# Fitting a helical minibinder to a Porphyromonas HU domain

The target was an HU domain-containing protein from Porphyromonas, and the sequence shown may be just one domain of it. The site combined a largely hydrophobic helix face, a neighbouring loop and a stretch of strand, with charged residues around the rim.

Target sequence: MATLPYRLQARKMNVGPKAGKVIYSAAPILGQKVSFHELCKEIADDSTVGTADVKAVLDRLSKVIVRNLKKSLAVDCGDLGTFRPSLTSQSVEDPKEFKTSMIAPARVVFTPRMEFKNSLRECGFVLVRPGEDNPEGQEGSGTPTPNGGSNSGEQGSQGGGL

Starting binder, 63 residues: SEWESMKDPEKLVDYAEKKAKEAGDKDLEALVKIARKILKKSPSPKVRRLVIIVARTVLSSLS

Backbone model:
Amino acid sequence: MATLPYRLQARKMNVGPKAGKVIYSAAPILGQKVSFHELCKEIADDSTVGTADVKAVLDRLSKVIVRNLKKSLAVDCGDLGTFRPSLTSQSVEDPKEFKTSMIAPARVVFTPRMEFKNSLRECGFVLVRPGEDNPEGQEGSGTPTPNGGSNSGEQGSQGGGL
Amino acid sequence: SEWESMKDPEKLVDYAEKKAKEAGDKDLEALVKIARKILKKSPSPKVRRLVIIVARTVLSSLS
């Protein structure tokens, strides 16, 4: 069973009912990024399909996606998910008062396929304490321990982390 | 549509090529040509899945 390393991240609340308190939440610890070249090489994995072939198809696919976004079309990329253009604007009560300048710059939104979103659902989590090395693809080794001091709530996470 | 249930990458690429040619869309024709070139190289399962994604994207772009 795979585990994902995390650290505790402290935040001081500036407003609201918790103003002035420090609260903690999990933050991910990421390994080194897989480069685009390394990804293409991994996909090309057999001796008859070269890394350059994979790069060529992905480059062309990217251009096709952009072309369709510019036509105000959503693009269904199968098992990966869907790209779509999106925009937001200021609001008016009278349609005659709406101006194009009220529209924020258009954005690209990507919605991953549900299976892709759920790919990590069964992963466990491991706390990496300050000063420890990040577990590289191994089962977690640290005892979950909150960092960064006390709150009004129950403290101490020895044996009670995840 | 008929292609949404296809799982065979060769059939998907054949269908995508037909539709791109019918539309006269040179960019989509070029993309399908690359995908077919890849299929002819006896690709791994990972590469075959990439080809399926590409072909479905072409067909979605034409619908």

Binder helix 2 laid L28, L31, I34 and I38 along the target surface running from V64 to V49. Binder helix 3 reached across to target C77 and L80. All structures and binding outcomes here came from computer prediction, with nothing measured.

Each trial was compared with the baseline, the best design up to that point. Edited positions are always the binder's, and target residues are marked as such.

## The N-terminus and the main helical faces

Trial 1, E4->R, left predicted binding about the same, so the baseline stood. Neither side chain made steady contact with the target from this loop, which probably explains why reversing the charge mattered so little.

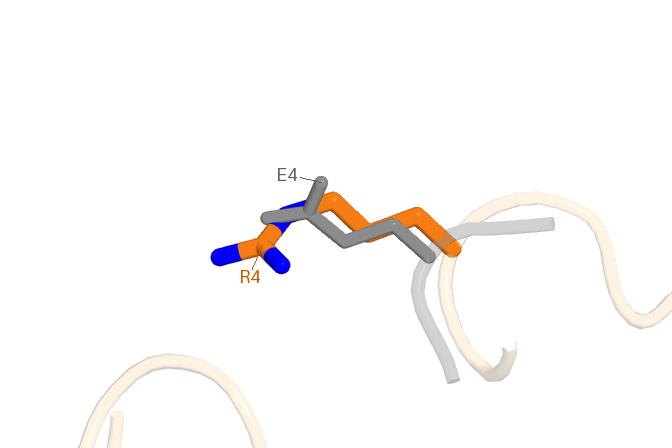
E4->R, with no target residue near enough to draw; close-ups show the old side chain in gray, the new in orange and target residues in blue. These views use one predicted model apiece and draw its polar contacts as dashes; some don't hold up in repeat predictions, and the text doesn't count them.

With I53->W in trial 2, the design was predicted to bind far worse. The helix 3 isoleucine had rested against target L80, and the variant had no reliable pose. Tryptophan is also hydrophobic, so its bulk and shape were the likelier problem.

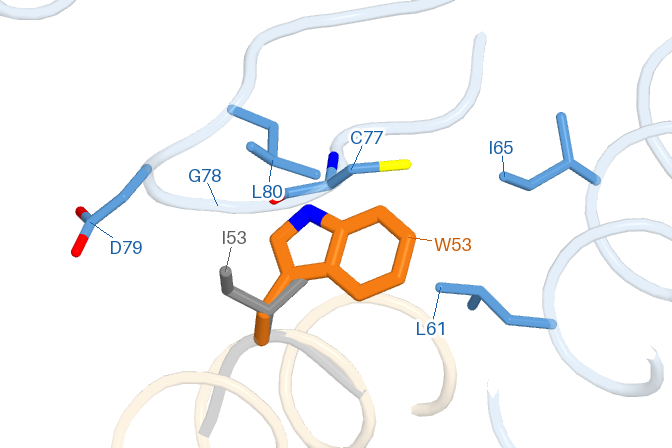
I53->W overlaid on the earlier pose, near target L61, C77 and L80.

Trial 3 combined K37->R, L50->A and S60->K, and was predicted to bind far worse. K37 had formed a salt bridge with target D53, L50 had touched target V57, and S60 had hydrogen-bonded to the backbone of target D76. The variant could not be placed confidently, and no single edit could be blamed.

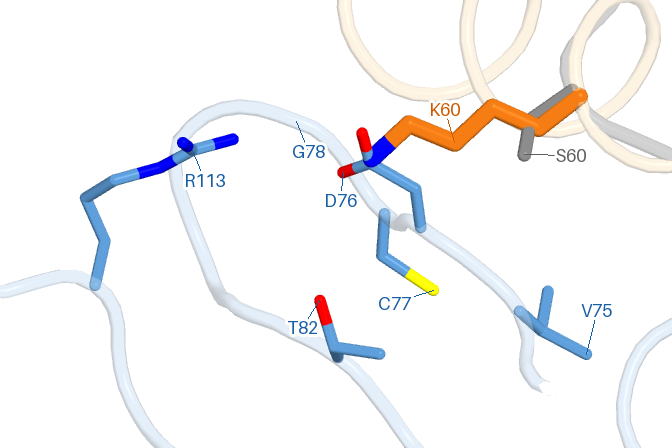
S60->K overlaid on the earlier pose, beside target V75, D76 and C77.

I34->R, P43->I and V47->R made up trial 4, and predicted binding was again far worse, with no dependable pose. I34 had covered target A56 and V57, V47 had met target I43 and V49, and P43 only grazed the site. Putting charges on two hydrophobic contacts was a plausible cause, though losing the loop proline may also have mattered.

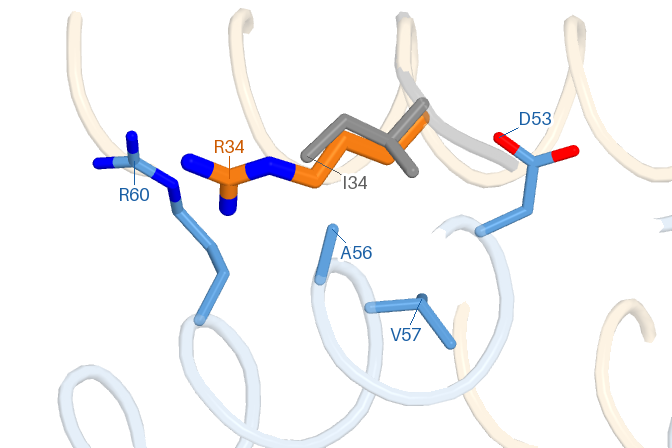
I34->R overlaid on the earlier pose, near target D53, A56, V57 and R60.

Trial 5 brought L31->G, K46->R and S60->N, a set also predicted to bind far worse. L31 had nestled among target R60, L61 and V64, K46 had been peripheral, and S60 had held its backbone hydrogen bond. No convincing pose emerged. Glycine removes packing and weakens helices, making it a suspect, but it was not tested alone.

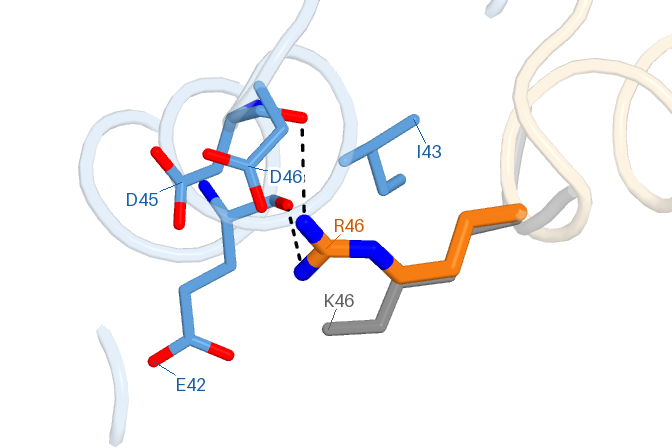
K46->R beside target E42, I43, D45 and D46.

## Helix 3 and the patch around target R60

T57->A, in trial 6, was predicted to bind worse. The helix 3 threonine had fitted against target L61 and C77. Alanine gave that up, and a main-chain hydrogen bond to target D76 appeared, apparently too little compensation in this background.

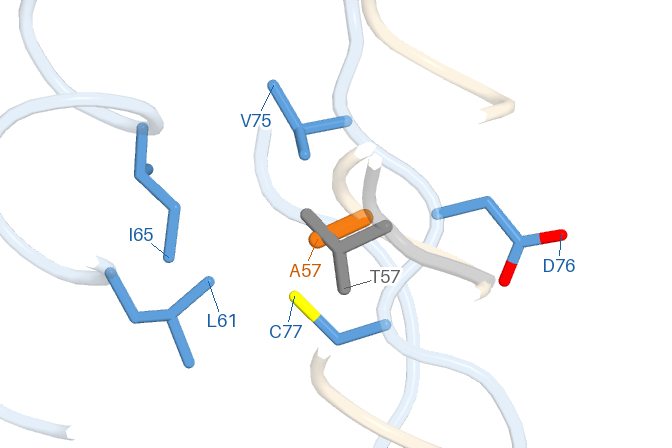
T57->A among target L61, D76 and C77.

Trial 7 tried L31->Y, which was predicted to bind far worse. Leucine's fit against target R60, L61 and V64 gave way to an uncertain pose. A rigid ring with a polar tip probably suited this mostly greasy patch poorly.

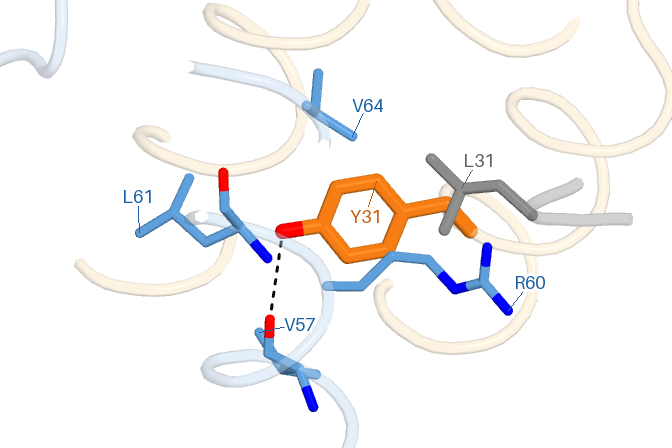
L31->Y facing target V57, R60, L61 and V64.

The K46->F variant of trial 8 was predicted to bind worse. Lysine had only skimmed target E42, I43 and D45, whereas phenylalanine settled on target I43, as did binder L50. However, binder I38 and V47 lost target V49, and binder K41 lost its backbone hydrogen bond to target T48. The new packing seemingly came at the expense of the grip on that loop.

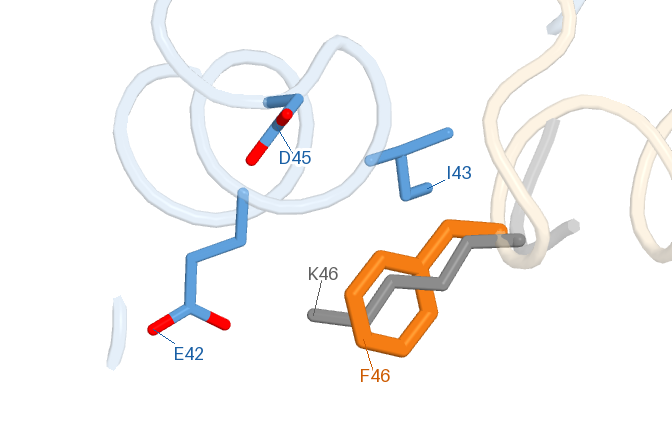
K46->F next to target E42, I43 and D45.

For L31->F in trial 9, the prediction was worse binding, a milder drop than with tyrosine. The ring kept leucine's partners, and binder K46 gained contact with target E42 and I43. Yet binder I34 left target V57, K41 left target V49, and V47 left target I43. The larger side chain may have nudged the binder out of position.

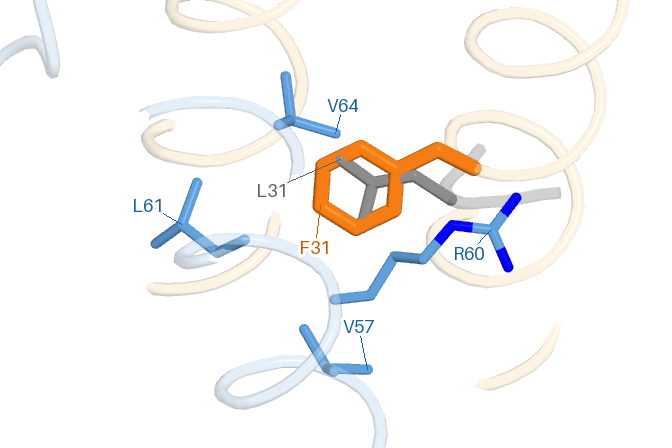
L31->F against target V57, R60, L61 and V64.

Trial 10, A30->Q, was predicted to bind about as well as the baseline and was not kept. Glutamine lay against target R60, which alanine had hardly reached, but extra contact at this edge of helix 2 seemed to add little.

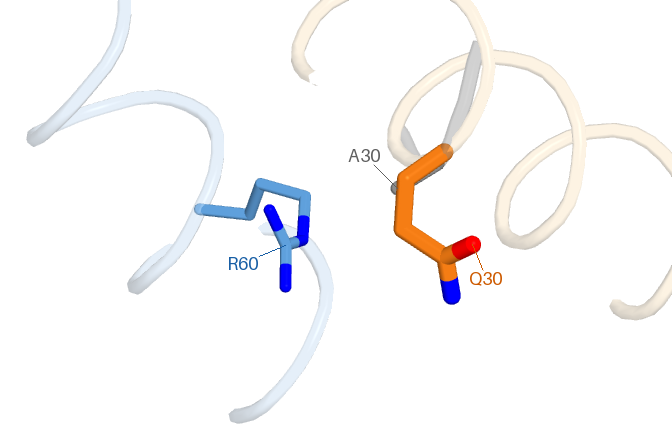
A30->Q alongside target R60.

## Along helix 3 and back to helix 2

V47->A in trial 11 was predicted to bind better and became the baseline. Valine's packing against target I43 and V49 was replaced by a main-chain hydrogen bond to target I43. Binder S44 also bonded to that residue's backbone and touched target D45, while binder K46 met target E42. Alanine may have let the start of helix 3 settle differently in this background.

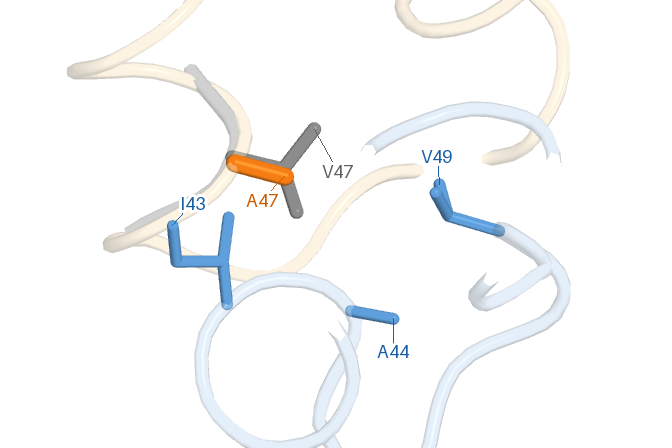
V47->A near target I43, A44 and V49.

Trial 12 added A30->S, L31->F and I53->L, and the result was predicted to bind far worse. A30 had been marginal, but L31 and I53 had occupied the patches at target L61 and L80. No trustworthy pose remained. Phenylalanine had already hurt alone in trial 9, and the other edits' shares were unknown.

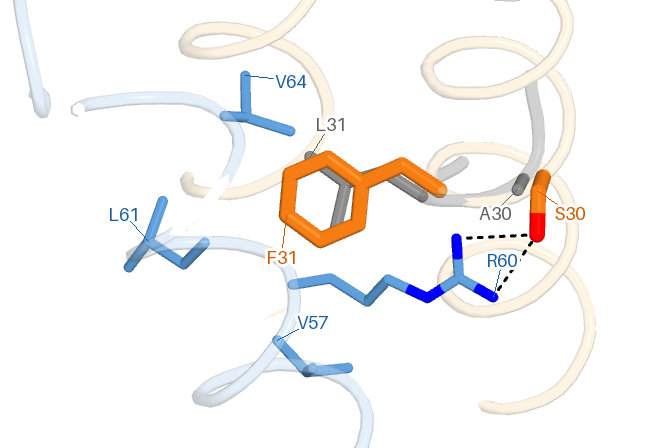
L31->F and A30->S near target V57, R60, L61 and V64.

With R56->F, trial 13 was predicted to bind better, giving a new baseline that also carried A47. Arginine had only brushed target D76 and G78, while phenylalanine lay against both. Glycine leaves the backbone exposed, which probably offered a good surface for a flat ring.

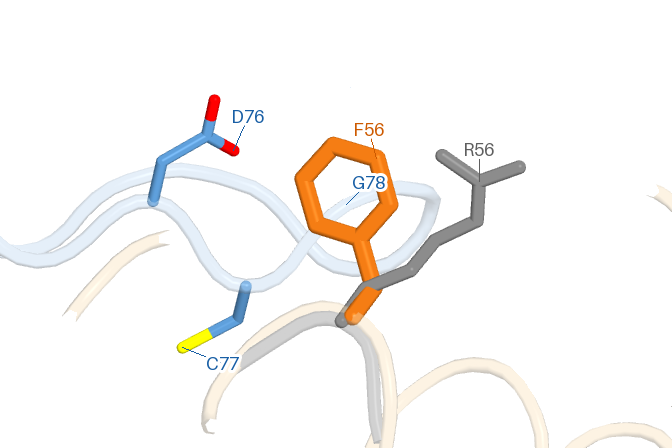
R56->F over target D76, C77 and G78.

R49->E in trial 14 made no real difference to predicted binding and was not adopted. In this baseline, arginine paired with target E115. Glutamate found no steady partner, while binder L50 gained contact with target I43. The salt bridge appeared dispensable, as exposed ones often are.

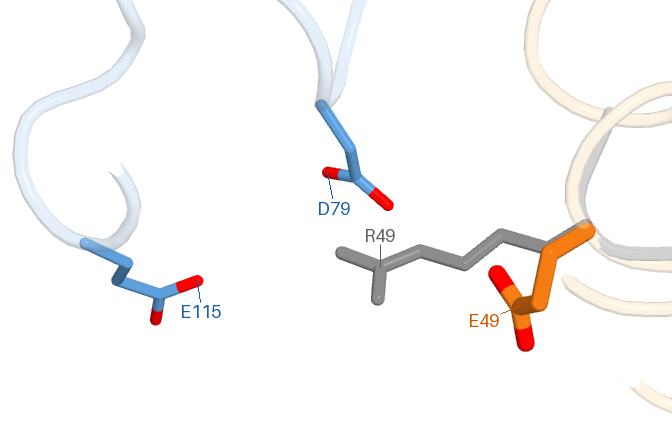
R49->E near target D79 and E115.

Trial 15's I53->H was predicted to bind far worse. Isoleucine had by then been filling the space against target C77 and L80, and histidine yielded no credible pose. As with tryptophan, a ring seemed a poor substitute, and this one was more polar too.

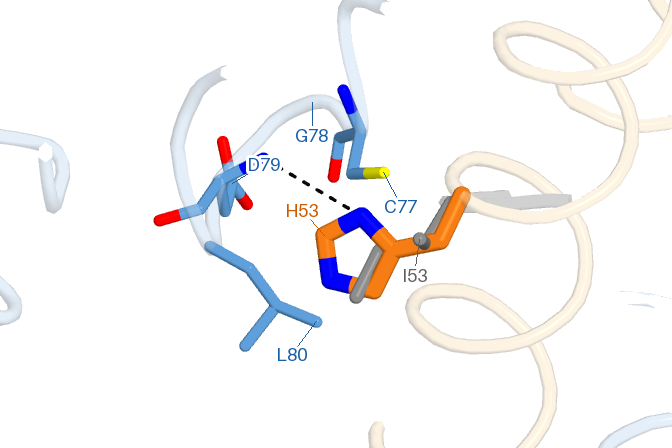
I53->H beside target C77, G78, D79 and L80.

The prediction for T57->S in trial 16 was also far worse binding, with the pose unresolved. Serine keeps threonine's hydroxyl but lacks the methyl group that probably met target L61 and C77. Since alanine had cost less, albeit on an earlier baseline, a small polar group may have suited this spot less than a small nonpolar one.

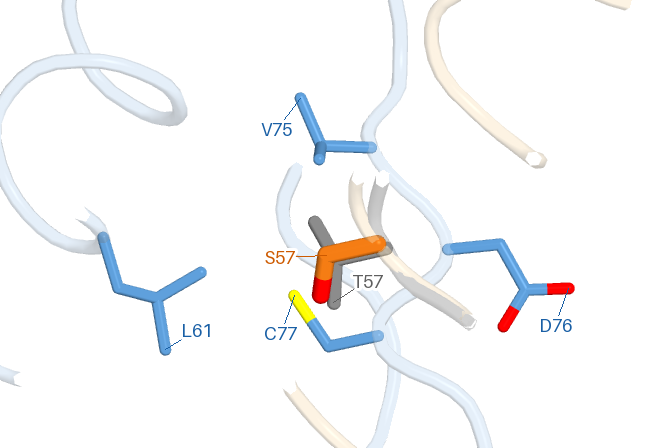
T57->S overlaid on the earlier pose, near target L61, V75, D76 and C77.

D27->Y, A30->S and I53->M together, in trial 17, were predicted to bind far worse. Tyrosine traded the salt bridge with target R67 for contact with target R60 and V64, and serine hydrogen-bonded to target R60. Methionine retained target C77 and L80. Meanwhile binder L31 lost target R60 and V64, and binder I38 lost target V49. Tyrosine may have displaced L31, although no edit was isolated.

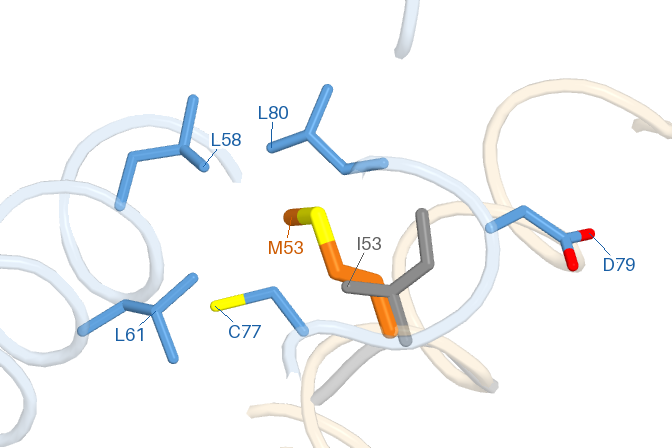
I53->M among target L58, L61, C77 and L80.

Trial 18 grouped K37->S, I38->V and S60->W, and was predicted to bind far worse, without a reliable pose. K37 had paired with target D53, I38 had covered target V49, D53 and V57, and S60 had sat against target D76. Either trimming helix 2 or crowding the strand could have been responsible.

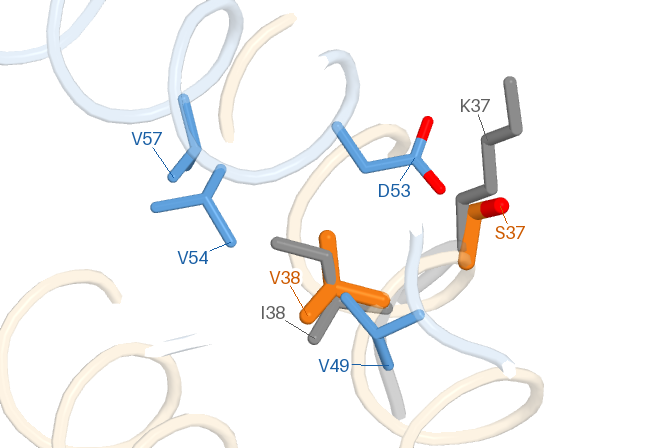
I38->V and K37->S overlaid on the earlier pose, near target V49, D53, V54 and V57.

A47->I, I52->R and T57->A in trial 19 were predicted to bind better and were all kept. Isoleucine reached target V49, where alanine had only loosely touched target I43 in this baseline. Arginine gave the previously unengaged position 52 a salt bridge to target D79. A57 again exchanged packing for a main-chain bond to target D76.

Elsewhere, binder I34 gained target R60 and binder K41 bonded to the backbone of target T48. Binder K37 lost target D53, S44 lost its bond to target I43, and E4 came near the like-charged target D76. T57->A had hurt alone, so either its companions outweighed it or the changed background suited it.

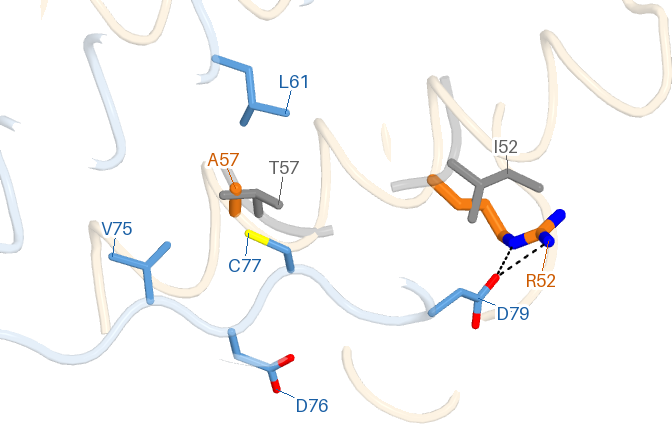
T57->A and I52->R near target L61, D76, C77 and D79.

## The whole interface

Trial 19 gave the best design overall, differing from the start by V47->I, I52->R, R56->F and T57->A. It was predicted to bind far better than the starting binder, with a confidently modelled interface.

Final binder: SEWESMKDPEKLVDYAEKKAKEAGDKDLEALVKIARKILKKSPSPKIRRLVRIVAFAVLSSLS

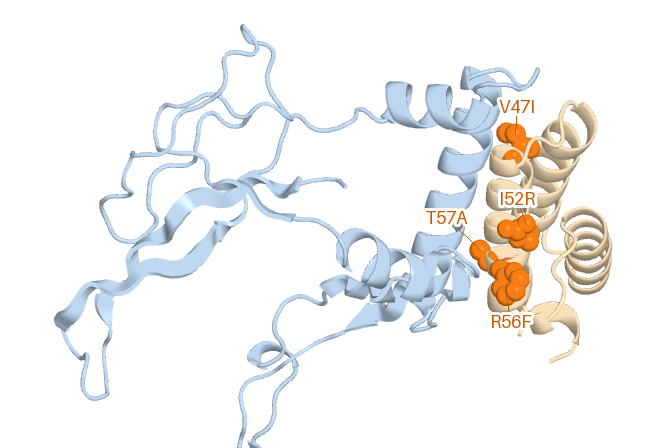
The final complex, with the target in pale blue, the binder in pale orange and side chains that differ from the start as orange spheres.

The predictions favored an aliphatic core on the binder: L31 against target R60, L61 and V64, and I53 against target C77 and L80. Binder L28, I34, I38 and L50 completed that surface, though none was edited alone. A flat ring suited position 56, over target G78. Position 47 accommodated alanine or, alongside other edits, isoleucine, while position 57 took threonine or, in the final combination, alanine.

Around the rim, the favored design paired binder D25 and D27 with target R67, K41 with target D53, and R52 with target D79. A small serine at binder position 60 bonded to the target strand, and was only ever replaced in combinations. Binder positions 4, 30 and 49 tolerated the single edits tried.

The predictions argued against rings at binder positions 31 and 53, phenylalanine at 46 and serine at 57, and more tentatively against arginine at 34 or 47.